The binder covered a patch of a bacterial putative pterin-4-alpha-carbinolamine dehydratase where a helix lay beside a strand. The helix offered phenylalanines toward one end and glutamates toward the other, while the strand and nearby loops offered tryptophans, aspartates and backbone groups available for hydrogen bonding.

Target sequence: MPPNRLTDEELETLSTRLPEWTSDGTTLSREFRFADFAAAFGFMSEVAEIAESLDHHPDWSNSWNRVAVSLTTHSAGGLTLLDLALAEAMDELAGRVPGGPTPDA

Starting minibinder, 94 residues: SITTTTIPATLIFYDKNDKETQRYDVTATIVIDGDTLTLTLKIRVKKNGRSMTIEADLTAKKNSPISWRFAEKDGKEAIVVDLGDGKYIELVRQ

All structures and binding outcomes here were computed predictions, with nothing measured in an assay.

The starting binder met this surface with its strands. Its Phe13, Tyr24, Leu41 and Ile43 gathered around target Phe37 and Phe41, and its fourth strand ran past target Trp60, Asn62 and Trp64. Binder Lys47 and Lys87 formed salt bridges with target Glu49 and Asp36, respectively. Each variant was made from the best design so far, called the baseline, and compared with it. All substitutions were in the binder.

Variant p.Phe13Val + p.Leu83Ile roughly matched the baseline in predicted affinity and was not kept. On the first strand, the smaller valine still met target Ala38 but no longer lay against Phe37, while isoleucine preserved the sixth strand's contact with target Trp64. New packing elsewhere, against target Glu49 and Glu52, may have offset the loss.

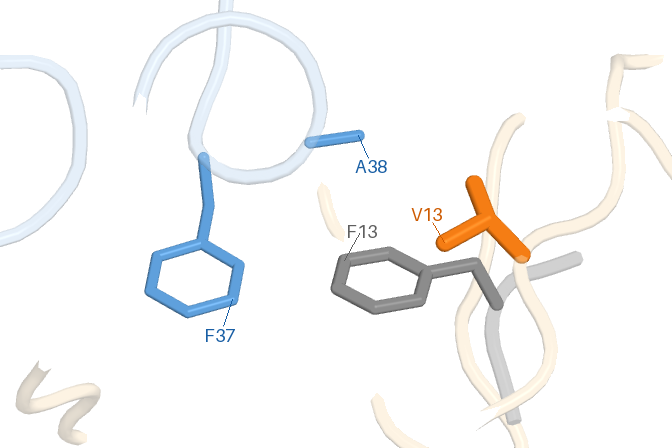
Binder p.Phe13Val beside target Phe37 and Ala38, with the old side chain gray, the new one orange and target residues blue. Throughout, dashed lines are the polar contacts of just the one model drawn; the description keeps to bonds found in a majority of the models.

When p.Leu41Ala + p.Met52Lys was introduced, predicted binding weakened. Binder Leu41, on the third strand, had rested on target Phe37, and binder Met52, on the fourth, on target Ala48, His57 and Trp60. The variant could not be placed reliably. Shortening one nonpolar side chain and giving the other a charge could each have cost hydrophobic packing.

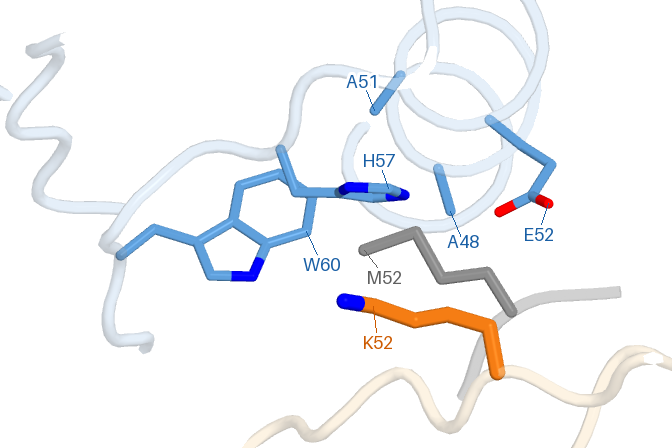
Binder p.Met52Lys, overlaid on the baseline pose, near target Ala48, His57 and Trp60.

Carrying p.Leu11Glu + p.Ile54Val, the binder improved in predicted binding and became the baseline. On the first strand, Glu11 lay against target Phe41, which leucine had only grazed. On the fourth, Val54 kept target Trp60 but gave up Met44 and Ser45, which binder Ile43 took over. Binder Val45 also reached target Glu49, though binder Asp57 lost its backbone bond to target Trp64. The strands may have settled better against the helix, but neither substitution could be credited alone.

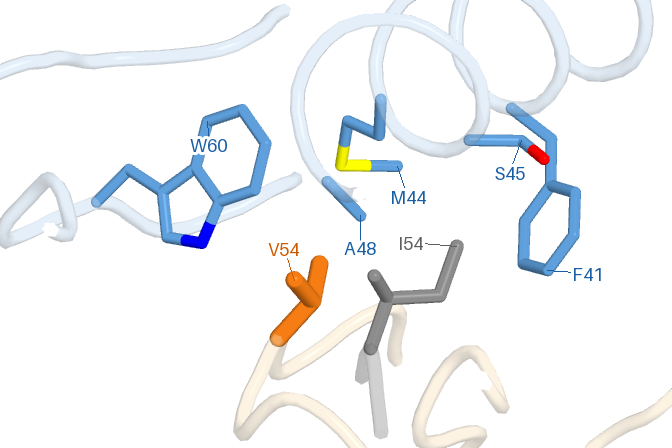
Binder p.Ile54Val among target Phe41, Met44, Ser45, Ala48 and Trp60.

With p.Ala56Lys + p.Asp57Arg, the binder was predicted to grip the target far worse. On the fourth strand, Ala56 had fitted against target Phe41 and Asn62, while Asp57 had only brushed Asn62. No dependable arrangement emerged for the variant. A long, charged lysine probably suited the alanine's niche poorly, although the arginine may have contributed.

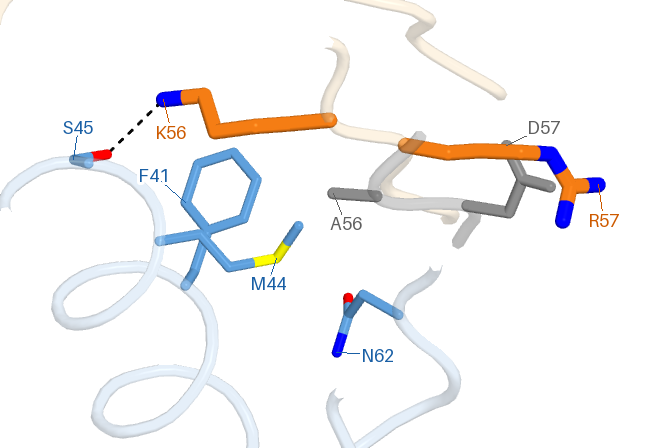
Binder p.Ala56Lys + p.Asp57Arg near target Phe41, Met44, Ser45 and Asn62.

Variant p.Glu55Gln + p.Asp57Gly left computed affinity about level, and the baseline stood. Both acidic residues had made only glancing contact with target Asn62, whereas both replacements formed backbone-to-backbone hydrogen bonds with it. Such bonds need no particular side chain, and here they brought no net gain. Binder Leu83 meanwhile lost contact with target Phe37.

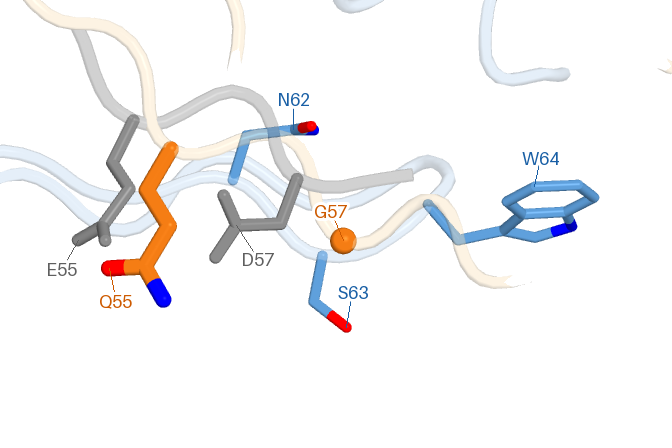
Binder p.Glu55Gln + p.Asp57Gly alongside target Asn62, Ser63 and Trp64.

Introducing p.Val26Tyr + p.Lys87His greatly weakened predicted binding. Binder Val26, on the second strand, had touched target Phe41, and binder Lys87, on the seventh, had paired with target Asp36. The variant's placement was uncertain. Tyrosine may have crowded the phenylalanine, and a shorter, mostly neutral histidine would be a poor substitute in a salt bridge.

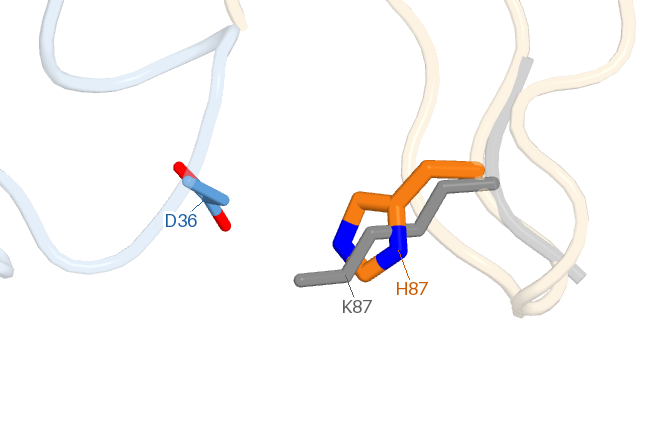
Binder p.Lys87His, overlaid on the baseline pose, beside target Asp36.

Carrying p.Gln22Met + p.Arg50Ala, the binder was impaired in modelled binding. On the second strand, Gln22 had lain against target Ala38 and hydrogen-bonded to its backbone; methionine, whose side chain cannot donate that bond, merely skimmed target Gly42. Alanine removed the fourth strand's salt bridge to target Glu52. Binder Lys46 and Leu83 also lost contacts with target Glu49 and Phe37, respectively, so the cost may have had several sources.

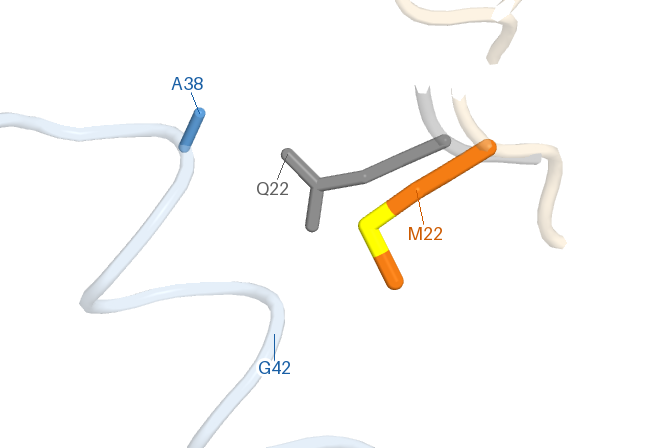
Binder p.Gln22Met near target Ala38 and Gly42.

With p.Phe13Asn + p.Ile66Trp, the expected grip was far worse than the baseline's. Binder Phe13 had covered target Phe37, Ala38 and Phe41, and the binder's loop residue Ile66 had met target Trp64. No trustworthy complex was obtained. A small polar amide would cover the aromatic patch poorly, and tryptophan may have been too large for the loop's contact.

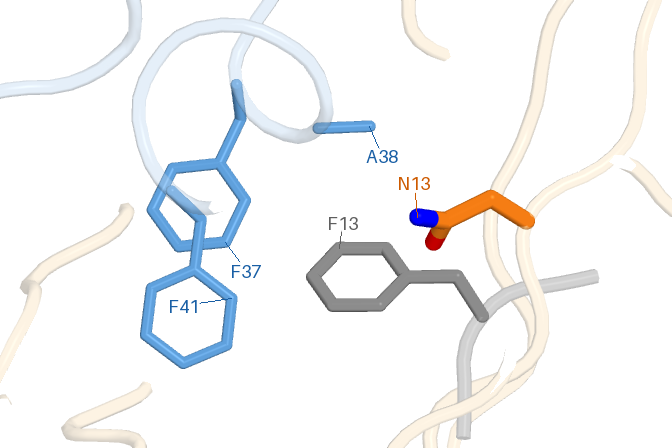
Binder p.Phe13Asn facing target Phe37, Ala38 and Phe41.

Variant p.Glu11Trp + p.Ala56Leu sharply decreased predicted affinity. Both original residues had adjoined target Phe41, with the alanine also meeting target Asn62. The new contacts could not be established, but enlarging two side chains around the same ring plausibly overfilled the space.

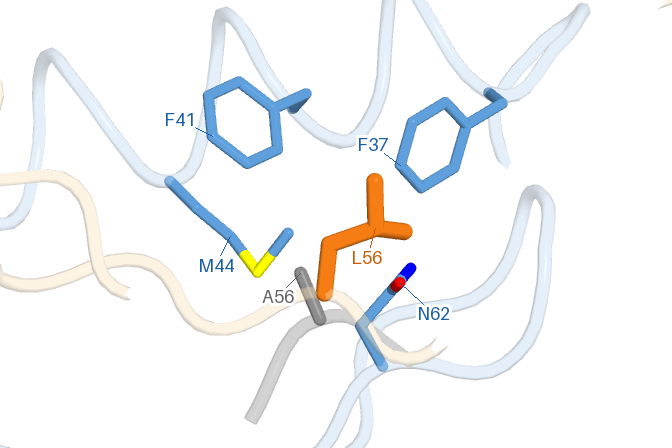
Binder p.Ala56Leu, overlaid on the baseline pose, among target Phe37, Phe41, Met44 and Asn62.

When p.Asp57His was introduced alone, predicted binding improved, and the substitution was carried forward. Where aspartate had scarcely reached target Asn62, the histidine residue made a backbone hydrogen bond to it and restored backbone pairing with target Trp64. Binder Arg50 gained a salt bridge to target Asp55 and binder Ile89 met target Phe37, while some contacts along the helix lapsed. Since the bonds at position 57 ran through the backbone, histidine probably helped by changing how the strand sat.

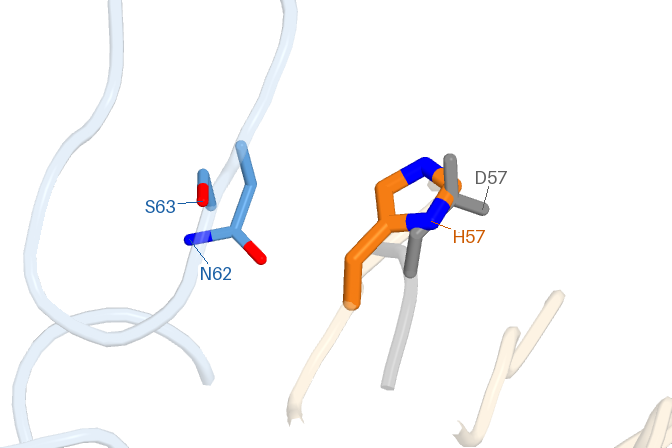
Binder p.Asp57His beside target Asn62 and Ser63.

Carrying p.Phe13Tyr + p.Ala56Ile, the binder was severely impaired in predicted binding. Both original side chains had contacted target Phe37 and Phe41, and the variant found no convincing position. Tyrosine brought a hydroxyl to a nonpolar patch, while isoleucine again added bulk at binder position 56. Either could have disturbed the fit.

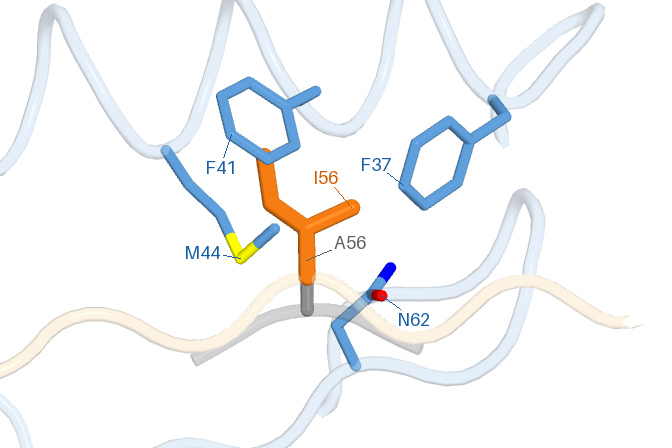
Binder p.Ala56Ile, overlaid on the baseline pose, near target Phe37, Phe41, Met44 and Asn62.

With p.Glu11Phe, the binder gripped far worse in the prediction. Glutamate had lain against target Phe41, but the new ring met target Phe37 instead. Binder Ile89 lost Phe37 and binder Tyr24 lost target Ser45, although other contacts appeared farther along the helix. The contacts did not fully explain so large a drop; a rigid ring may simply have fitted this position badly.

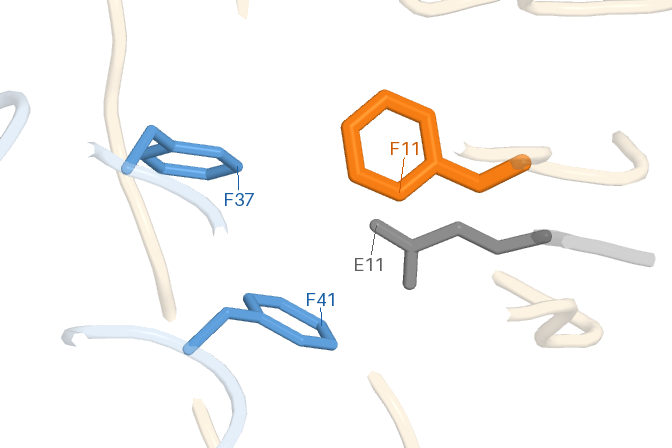
Binder p.Glu11Phe facing target Phe37 and Phe41.

Variant p.Ala56Gly increased predicted affinity and became the baseline. Alanine's methyl group had pressed against target Phe37 and Phe41, whereas glycine only lightly touched these rings and target Met44 and Asn62. Binder Leu83 also lost Phe37, so added packing could not explain the gain. Together with the larger residues tried here, the result suggested a site so tight that even a methyl hindered the strand's approach.

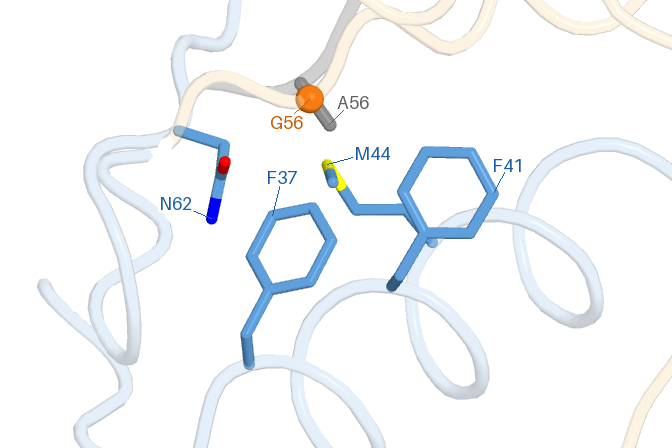
Binder p.Ala56Gly among target Phe37, Phe41, Met44 and Asn62.

When p.Arg50Met was introduced, computed binding stayed about the same, and arginine was retained. The salt bridge to target Asp55 disappeared, and methionine found no lasting partner. That ion pair apparently contributed little, as is common where water competes for charged groups.

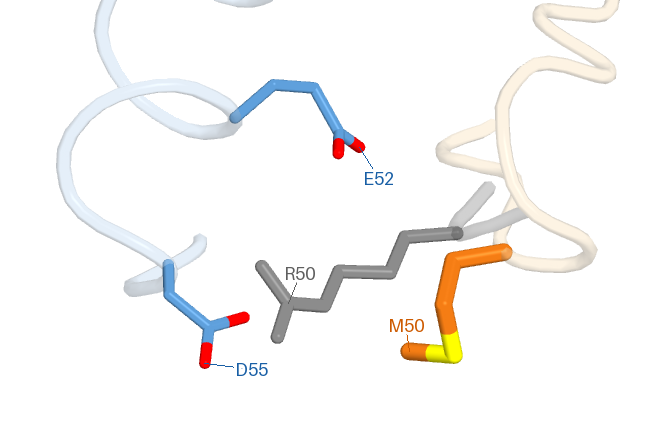
Binder p.Arg50Met near target Glu52 and Asp55.

Carrying p.Leu83Ala + p.Ile89Met, the binder was essentially unchanged in predicted binding, and the baseline remained. Alanine still reached target Trp64 from the sixth strand, and methionine still met target Phe37 from the seventh. Binder Gln22 and His57 gained packing, while binder Asp85 came near the like charge of target Asp36. Both substituted positions seemed able to accept another nonpolar shape.

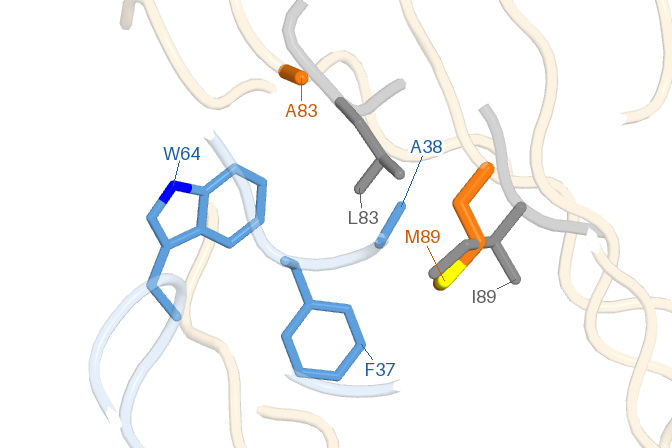
Binder p.Leu83Ala + p.Ile89Met beside target Phe37, Ala38 and Trp64.

With p.Tyr14Arg + p.His57Thr, the modelled grip was about the same, and neither substitution was adopted. Binder position 14, on the first strand, had no persistent target contact before or after. Threonine preserved the backbone bonds to target Asn62 and Trp64, and binder Thr53 added one to target Trp60. This supported the inference that strand pairing mattered more than the histidine ring.

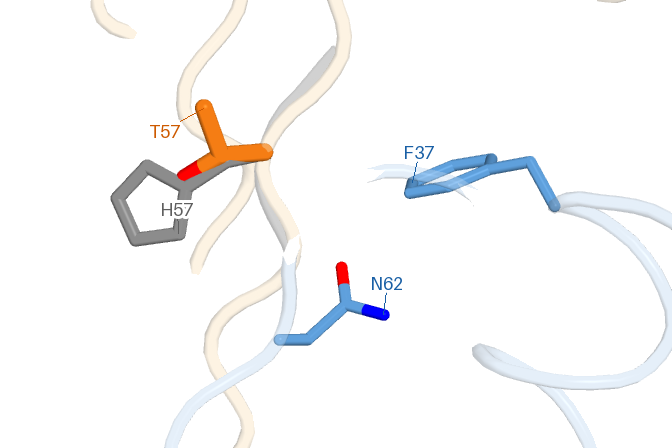
Binder p.His57Thr near target Phe37 and Asn62.

Variant p.Glu11Leu + p.Ile43His raised predicted affinity and was taken as the baseline. Binder position 11 returned to its starting leucine and kept contact with target Phe41. On the third strand, histidine also stayed against Phe41 but dropped isoleucine's contact with target Ser45. Binder Leu41 and Ile89 lost packing too, so the contacts offered no clear explanation. Removing a charge beside the nonpolar ring may have helped, as might histidine's flat face, but the effects were not separated.

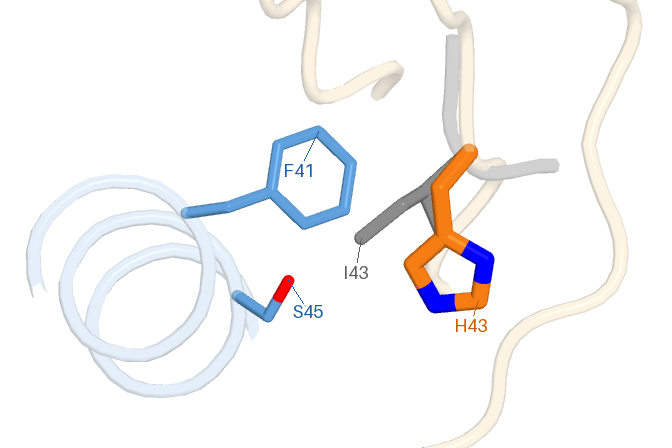
Binder p.Ile43His beside target Phe41 and Ser45.

Introducing p.Leu11Met + p.Arg50Asn left predicted binding much as it was, and the baseline stood. Flexible, nonpolar methionine took leucine's place against target Phe41, although binder Phe13 lost that ring. Asparagine only grazed target Glu52 and Asp55, with which arginine had formed salt bridges, again suggesting that those pairs were dispensable.

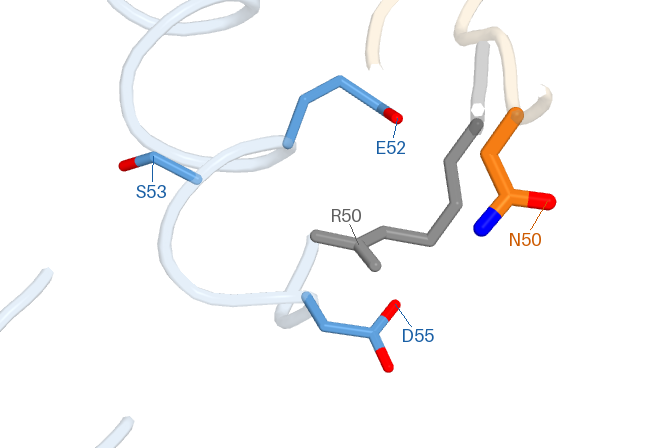
Binder p.Arg50Asn near target Glu52, Ser53 and Asp55.

Carrying p.Lys47Asn + p.Gly56Ile, the binder was greatly impaired in predicted binding. On the third strand, asparagine kept lysine's contact with target Glu52 and added a hydrogen bond to the backbone of target Glu49. Isoleucine pressed on target Phe37, Phe41, Met44 and Asn62, which glycine had only brushed. However, binder His57 lost its backbone pairing with target Trp64, and binder Tyr24 and Val54 lost contacts on the helix. The isoleucine probably acted as a wedge, gaining contacts at its neighbours' expense, though it was not tested alone.

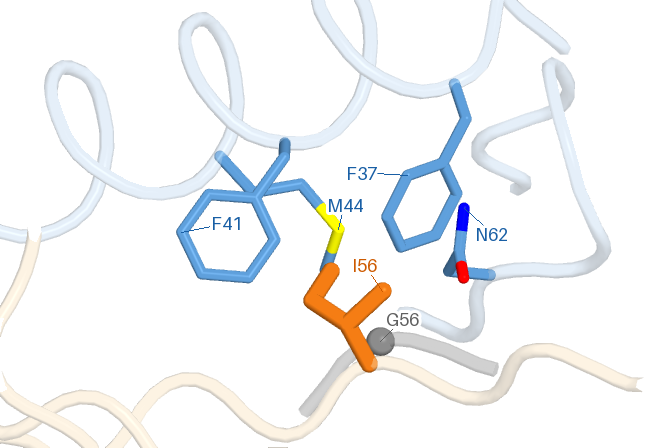
Binder p.Gly56Ile among target Phe37, Phe41, Met44 and Asn62.

The best design overall was the baseline established by p.Glu11Leu + p.Ile43His. It differed from the start by p.Ile43His + p.Ile54Val + p.Ala56Gly + p.Asp57His, ranked far above it in predicted binding, and had a confidently modelled interface.

Final sequence: SITTTTIPATLIFYDKNDKETQRYDVTATIVIDGDTLTLTLKHRVKKNGRSMTVEGHLTAKKNSPISWRFAEKDGKEAIVVDLGDGKYIELVRQ

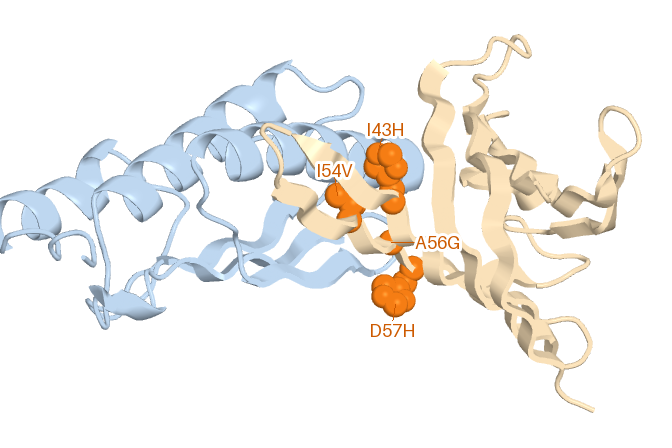
The whole final complex, with the target pale blue, the binder pale orange and side chains that differ from the start as orange spheres.

Against this target, the predictions favored a close, largely nonpolar cover over Phe37 and Phe41, supplied by binder Leu11, Phe13, Tyr24, Leu41, His43 and Val54. Leucine or methionine suited binder position 11, and glutamate was tolerated. They also favored a fourth strand bonded through its backbone to target Asn62 and Trp64, with glycine at binder position 56 and histidine or threonine at 57. Nonpolar side chains flanked this pairing, with binder Met52 on target Trp60 and binder Leu58, Ile66 and Leu83 on target Trp64. Binder Gln22 and Lys87 seemed worth keeping for their polar contacts with target Ala38 and Asp36, though neither was tested alone, whereas the salt bridges of binder Arg50 appeared optional.

The predictions argued most clearly against an aromatic ring at binder position 11 and against bulk at 56, where every variant with a residue larger than alanine fared far worse. On the less certain evidence of other paired substitutions, they also disfavored polar groups at binder positions 13 and 52, a shortened side chain at 41, and large rings at 26 and 66.